The target is a DUF523 domain-containing protein from Bacillota. Its binding site spans several helices and loops, mixing aromatic and aliphatic side chains with polar and charged ones.

Target sequence: MKNLLIVSHCILNNAAKVEQDEAELAEEYKIREELMQLILKKDVQLLQLPCPEFIMYGSQRWGHVKNQFQHPFYMEQCRKILEPVLLQLQEYAQHVEKFHVLGIVSVEGSPNCGYHLTCEGEWKGEIGTDEKRIQDIQKSLKMTENPGVYMEVLEKELQKRNMKIPIVTMKEAVQLLNN

Starting minibinder, 94 residues: GRRERTARLLLELARRLRRVPDDASAEEVAARIDEAIEALRREDPDSDVAVNVSGFATRSRRFHEDLDFSEAEYLRLVADYADTQALSRLLDIR

Structure prediction before any mutation:
């Protein structure tokens, strides 16, 4: 029996992380480090989710709100890059005597890889040069209890294939591996 | 200062890109994007803004060809990215 955990790319590769406040990042990185140590200690095998944000926007990016990614072009790219992962997951699901998929690890707050929390705003088309509209957008920015775009696409693709795999936070993954 | 001027230019360039006719050729679309990138290089040569817009346009073009989206849809995607770059410079959203 091999235990597997599916992880968002930036859990494996924090060099790909979008720029953000260092204090917030430091807290996230402490949890990430604990998780990575447990993964190694408990002989957990990893399958990564490719990062659509990095692939499309590159390393020099800032995309902070879910609304920026809610367009058909980006969502279709998310589907395409998930296809190799989904093929592998289907094979593991066919051989449950050999493979135990523990879950998929989210990055809470991410507009793509968050599951319980994402950053949203009222981004409805052209911003323009109207200062009032810019201020209204800023006031609309908030953390909401909704999945990110990539996690929504992933969930839909799993449902199409009748695969039920829990999506867990990094903290929940740590708790899972400590049991 | 320079950060604010760059953001205002990004908003204006996004506005111009969205007003390119829907039936514009791929060559015209590329030329209009190149014009925007050059304008950014002139305004803010020390920042990475022009490199970022260029990189996004190049990567997005590759996926656009795979997904059967129109040139107008591709151009709006680049314009949205420019608006996004402007907002990060005007707002504290990191």
């Amino acid at each position: 029996m091999k235990n597997l955990l599916i992880v968002s790319h930036c859990i494996l590769n924090n060099a790909a992380k979008v720029e953000q406040d260092e204090a917030e990042l430091a807290e996230e990185y402490k949890i990430r480090e604990e998780l990575m140590q447990l993964i190694l200690k408990k002989d957990v095998q990893l399958l990564q989710l490719p990062c659509p944000e990095f692939i499309m926007y590159g390393s020099q990016r800032w995309g902070h709100v879910k609304n920026q990614f809610q367009h058909p072009f980006y969502m279709e790219q998310c589907r395409k890059i998930l296809e190799p992962v989904l093929l592998q997951l289907q094979e593991y699901a066919q051989h449950v005597e050999k493979f135990h998929v523990l879950g998929i690890v989210s990055v809470e707050g991410s507009p793509n890889c968050g599951y319980h929390l994402t950053c949203e705003g009222e981004w409805k088309g052209e911003i323009g040069t109207d200062e009032k509209r810019i201020q209204d957008i800023q006031k609309s920015l908030k953390m909401t209890e909704n999945p990110g775009v990539y996690m929504e696409v992933l969930e839909k693709e799993l449902q199409k294939r009748n695969m039920k795999i829990p999506i867990v936070t990094m903290k929940e993954a740590v708790q899972l591996l400590n049991n | 200062g320079r950060r604010e001027r760059t953001a205002r230019l990004l908003l204006e360039l996004a506005r111009r890109l969205r007003r390119v006719p829907d039936d514009a050729s791929a060559e015209e679309v590329a030329a209009r994007i190149d014009e925007a990138i050059e304008a950014l290089r002139r305004e803010d040569p020390d920042s990475d803004v022009a490199v970022n817009v260029s990189g996004f346009a190049t990567r997005s073009r590759r996926f656009h060809e795979d997904l059967d989206f129109s040139e107008a849809e591709y151009l709006r995607l680049v314009a949205d990215y420019a608006d996004t770059q402007a907002l990060s410079r005007l707002l504290d959203i990191r």

All structures and binding outcomes here are computed, and none has been measured. Each round makes substitutions in the incumbent, the best binder so far.

## Round 1: R59L + R94N

As far as predicted binding goes, R59L + R94N is strongly detrimental. Binder Arg59, in helix 3, lies against target Met56 and hydrogen-bonds to the backbone of Met56 and Tyr57, while the binder's terminal Arg94 has no stable partner. The variant cannot be placed reliably. Leucine's inability to make those bonds is a plausible cause, though not an isolated one. The starting design stays.

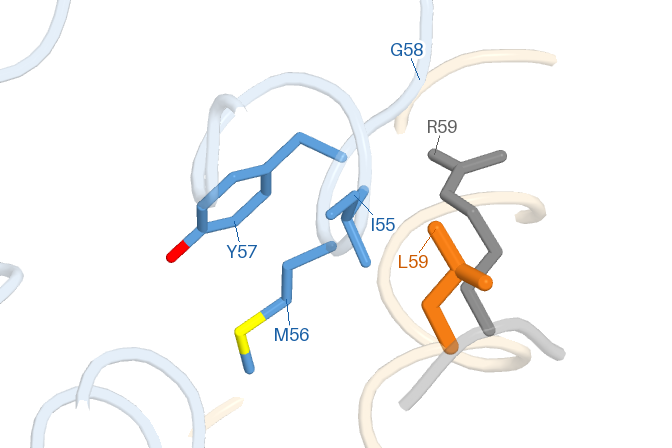
R59L beside target Met56, Tyr57 and Gly58, with the old side chain gray, the new one orange and target residues blue. These views use one predicted model apiece and draw its polar contacts as dashes; some don't hold up in repeat predictions, and the text doesn't count them.

## Round 2: T84M

T84M makes predicted binding essentially no different. In binder helix 4, Thr84 hydrogen-bonds to target Gln68 and touches Trp123. Methionine contacts both and also reaches target Tyr57 and His64. The added packing may merely offset the lost bond, and the substitution is dropped.

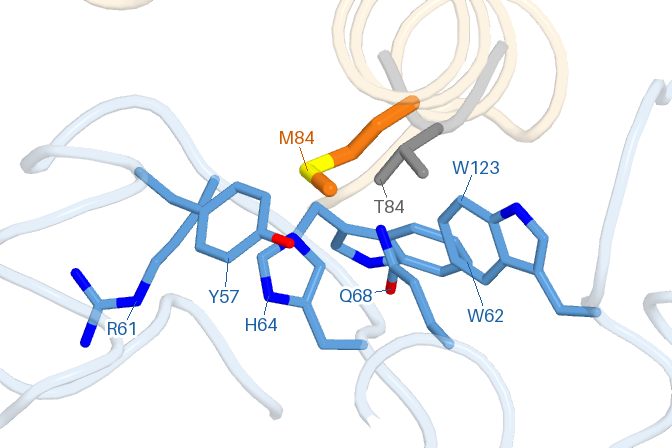
T84M among target Tyr57, His64, Gln68 and Trp123.

## Round 3: R18G + I93R

Against the incumbent, the R18G + I93R variant is predicted to bind far more weakly. Binder Arg18, in helix 1, rests on target Glu126, and Ile93, in helix 4, meets target Trp62 and Leu141. The variant has no dependable binding mode and is discarded. Glycine may loosen its helix, or arginine may suit the nonpolar patch poorly.

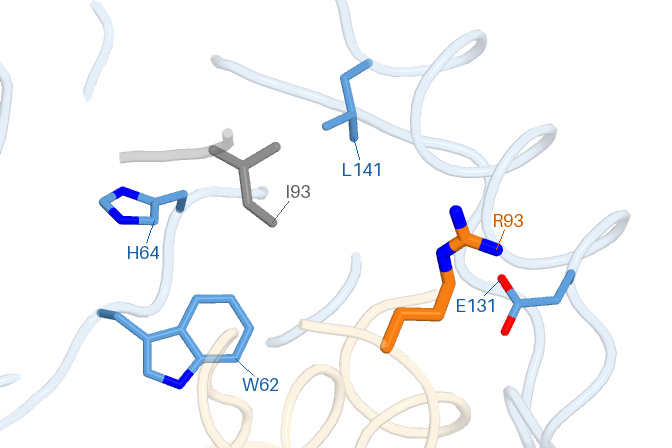
I93R laid onto the earlier pose, near target Trp62, His64, Glu131 and Leu141.

## Round 4: R19E + D48Q

The effect of R19E + D48Q on modelled binding is negative. Binder Arg19, in helix 1, forms a salt bridge with target Glu126, while Asp48, in helix 3, grazes target Gln60. Reversing the charge could turn attraction into repulsion, but the variant's placement is too uncertain to confirm this. Neither substitution is kept.

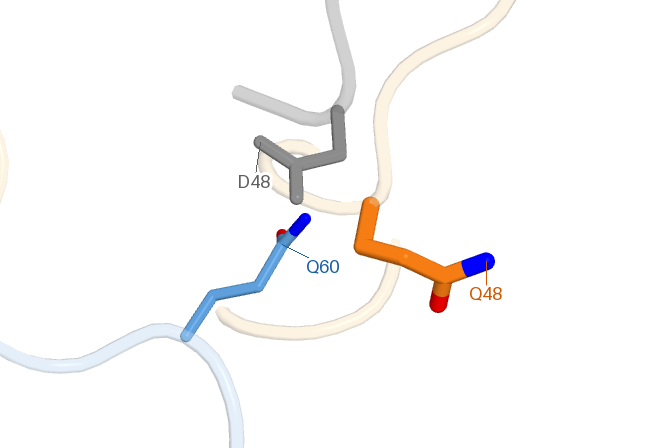
D48Q near target Gln60.

## Round 5: D48T + D83V

Consider D48T + D83V. Relative to the incumbent, predicted affinity is sharply lowered. Binder Asp48 only skims target Gln60, whereas Asp83, in helix 4, sits against target Ile127. No convincing complex emerges, and the incumbent stands. Both new side chains branch close to the backbone, which may strain their helices.

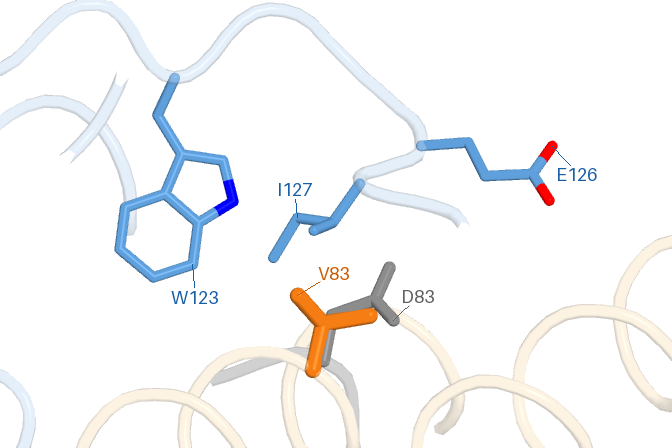
D83V laid onto the earlier pose, beside target Trp123, Glu126 and Ile127.

## Round 6: D48E + S88V

For predicted binding, D48E + S88V is about neutral. Binder Glu48 keeps its charge and marginal contact with target Gln60. In helix 4, valine leans on target Trp62 as serine does. Binder Leu67 and Phe69 pick up target Gln77 and Glu76, respectively, without evident benefit, and the pair is not retained.

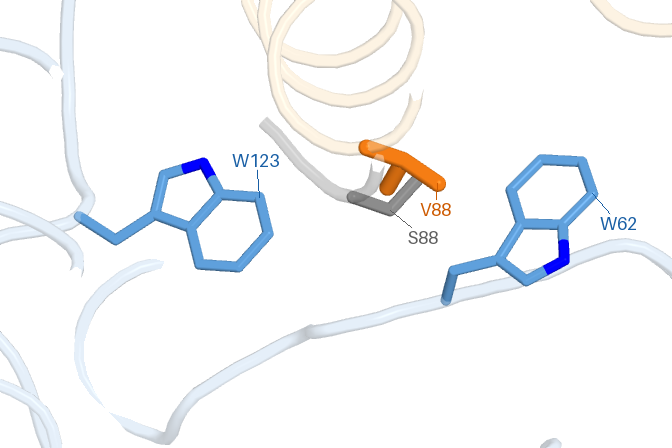
S88V beside target Trp62 and Trp123.

## Round 7: H64F + L77F

H64F + L77F makes predicted binding stronger. Binder position 64, in helix 3, keeps its contact with target Phe73. In helix 4, binder Phe77 retains leucine's contacts with target His71 and Phe73 and adds Tyr74, although binder Asn52 leaves target Gln60. Nonpolar rings plausibly suit this aromatic patch, but neither substitution can be credited alone. This variant becomes the incumbent.

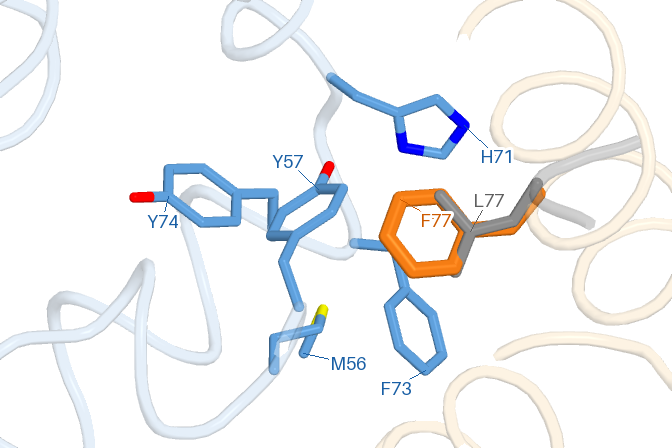
L77F among target Met56, His71, Phe73 and Tyr74.

## Round 8: R19T + R94G

The R19T + R94G variant is expected to bind more weakly than the incumbent. Binder Arg19 has no persistent partner in this incumbent, and threonine finds none. Binder Arg94 now lies against target Trp62, a contact glycine loses. That loss may matter, as may reduced positive charge near target Glu126. Both arginines stay.

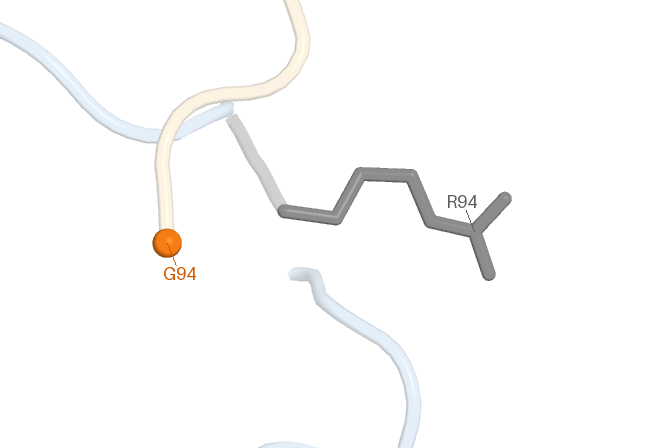
R94G with the old binder laid onto the new pose and no target residue close enough to draw.

## Round 9: R8T + F63Y

The computed effect of R8T + F63Y on binding is negative. In binder helix 1, threonine gives up Arg8's salt bridge with target Glu131. In helix 3, tyrosine keeps Phe63's contacts with target Ile55 and Gln77 but loses Met56. Either the missing charge or a hydroxyl in nonpolar surroundings could be responsible. The pair is dropped.

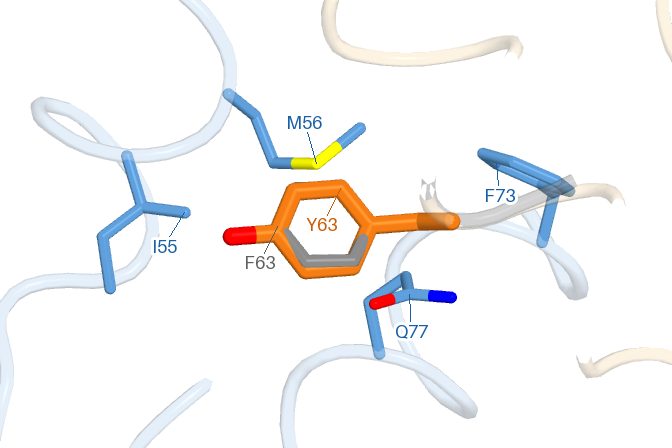
F63Y among target Ile55, Met56, Phe73 and Gln77.

## Round 10: D68P + R89L

Consider D68P + R89L. Predicted affinity is raised relative to the incumbent. Neither binder position, 68 in a loop or 89 in helix 4, holds a stable target contact before or after, and binder Leu91 loses target Ile134. The contacts do not explain the gain, though proline may stiffen the loop. Both substitutions carry forward.

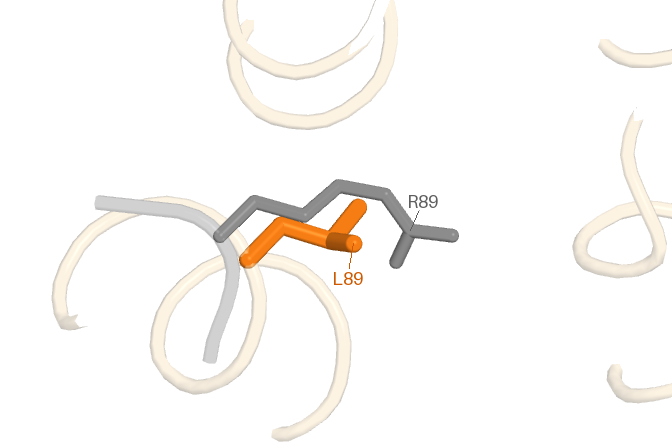
R89L, with no target residue near enough to show.

## Round 11: T84G

As far as modelled binding goes, T84G is detrimental. Binder Thr84 now sits against target His64 and Gln68, whereas glycine only brushes Gln68 and Trp123. Binder Gln85 gains target Trp62, and binder Ser88 hydrogen-bonds to the target's Gly63 backbone, without compensating. Since methionine is tolerated in round 2, the position seems to need a side chain for packing or helix stability. Threonine stays.

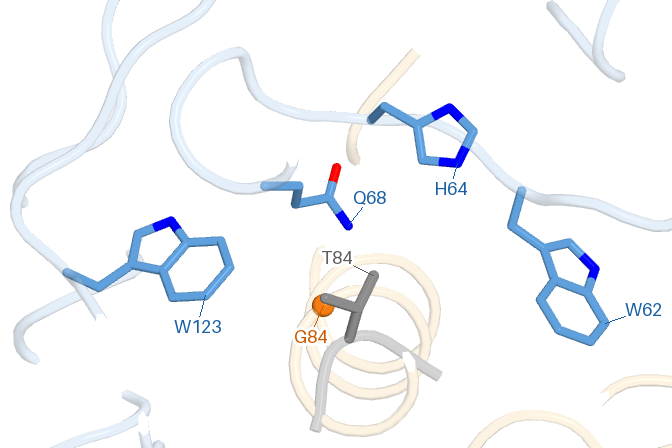
T84G near target Trp62, His64, Gln68 and Trp123.

## Round 12: F69L

F69L makes computed binding stronger. In the binder loop, phenylalanine touches target Pro72 and Phe73, while leucine keeps only Phe73. Elsewhere, binder Arg19 regains its salt bridge with target Glu126, binder Arg59 reaches target Gly58, and binder Asn52 replaces Asp48 at target Gln60, costing a hydrogen bond. Binder Phe77 also loses target Phe73. The smaller side chain may let the whole interface settle better, and this variant becomes the incumbent.

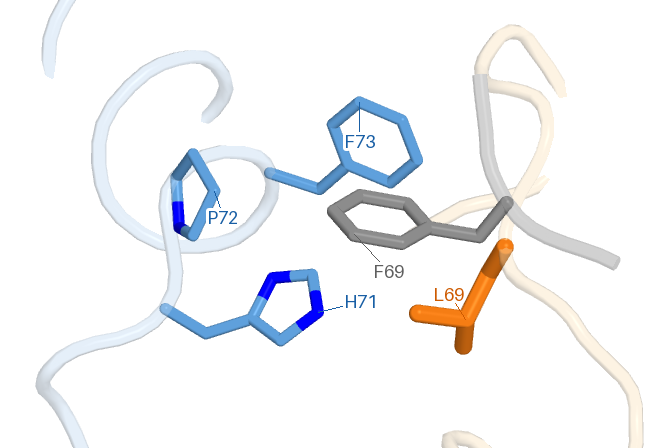
F69L beside target His71, Pro72 and Phe73.

## Round 13: R59A

Compared with the incumbent, the R59A variant is predicted to bind much more weakly. Binder Arg59 runs along target Met56, Tyr57 and Gly58, while alanine scarcely reaches Ile55 and Met56. Binder Ser60, Pro68 and Glu73 also lose target contacts. Arginine's reach and polar tip appear important, consistent with round 1, and it stays.

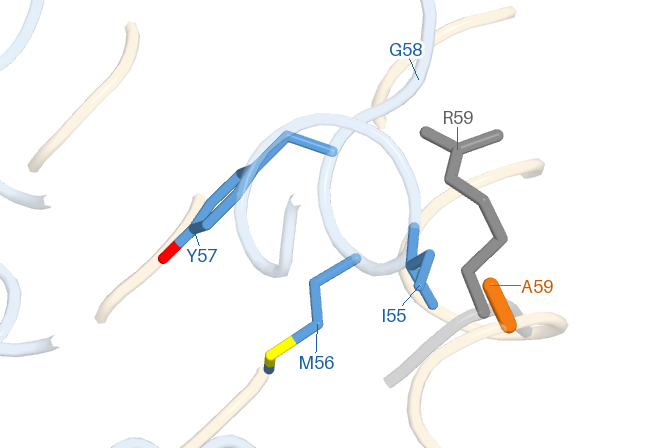
R59A beside target Ile55, Met56, Tyr57 and Gly58.

## Round 14: L67K

The effect of L67K on predicted binding is strongly negative. Leu67, in the binder loop, nestles against target Phe73, Glu76 and Gln77, of which lysine keeps only Glu76. Binder Phe77 regains target Phe73, but contacts along binder helix 3 disappear. Nonpolar packing seems worth more here than a charge opposite target Glu76, and leucine is retained.

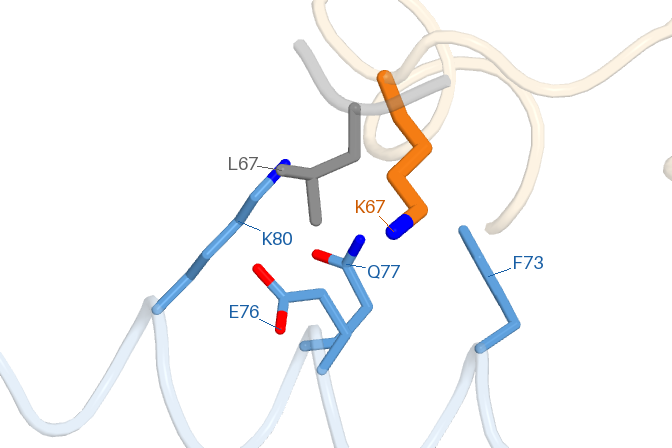
L67K among target Phe73, Glu76, Gln77 and Lys80.

## Round 15: Y81T

Consider Y81T. Expected affinity falls far below the incumbent's. Binder Tyr81, in helix 4, contacts target Tyr57 and Trp62 and hydrogen-bonds to the target's Gln60 backbone. Threonine keeps only Tyr57, with mixed gains and losses elsewhere. It is probably too short to replace either the ring or its hydroxyl, and tyrosine stays.

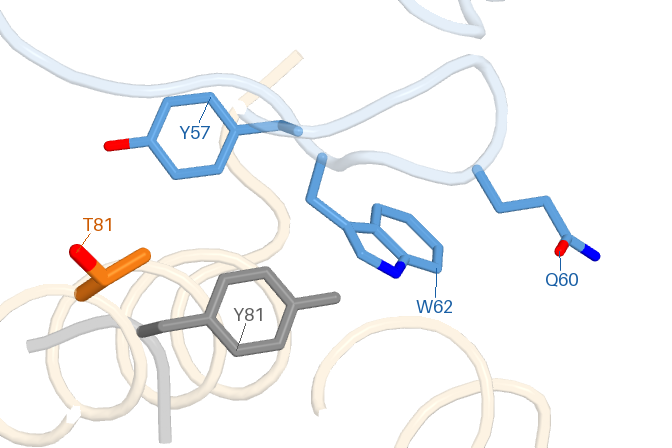
Y81T beside target Tyr57, Gln60 and Trp62.

## The resulting design

The best design comes from round 12 and carries H64F + D68P + F69L + L77F + R89L. It is predicted to bind far better than the start, with a confidently modelled interface.

Final sequence: GRRERTARLLLELARRLRRVPDDASAEEVAARIDEAIEALRREDPDSDVAVNVSGFATRSRRFFEDLPLSEAEYLRFVADYADTQALSLLLDIR

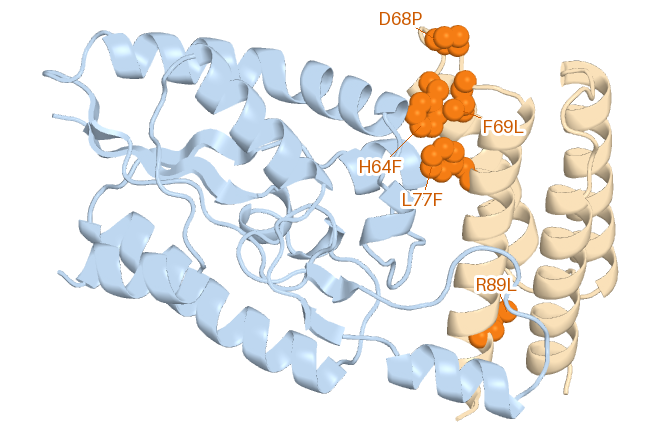
The final complex, with the target pale blue, the binder pale orange and side chains that differ from the start as orange spheres.

## What this target wants

The predictions most clearly favor keeping binder Arg59, Leu67 and Tyr81. They supply a long arginine along target Met56 to Gly58, a nonpolar side chain against target Phe73, and a hydrogen-bonding aromatic beside target Tyr57, Gln60 and Trp62. Binder position 84 accepts threonine or methionine.

Around the target's Phe73 patch, the models favor binder Phe64 and Phe77 together, with leucine at 69. Binder Pro68 and Leu89 help as a pair, for uncertain reasons.

The predictions argue against shortening binder Arg59 or Tyr81, and against lysine at 67 or glycine at 84. More tentatively, since the evidence comes from paired substitutions, they favor preserving binder Phe63 and Ile93 and the helix 1 arginines facing target Glu126 and Glu131.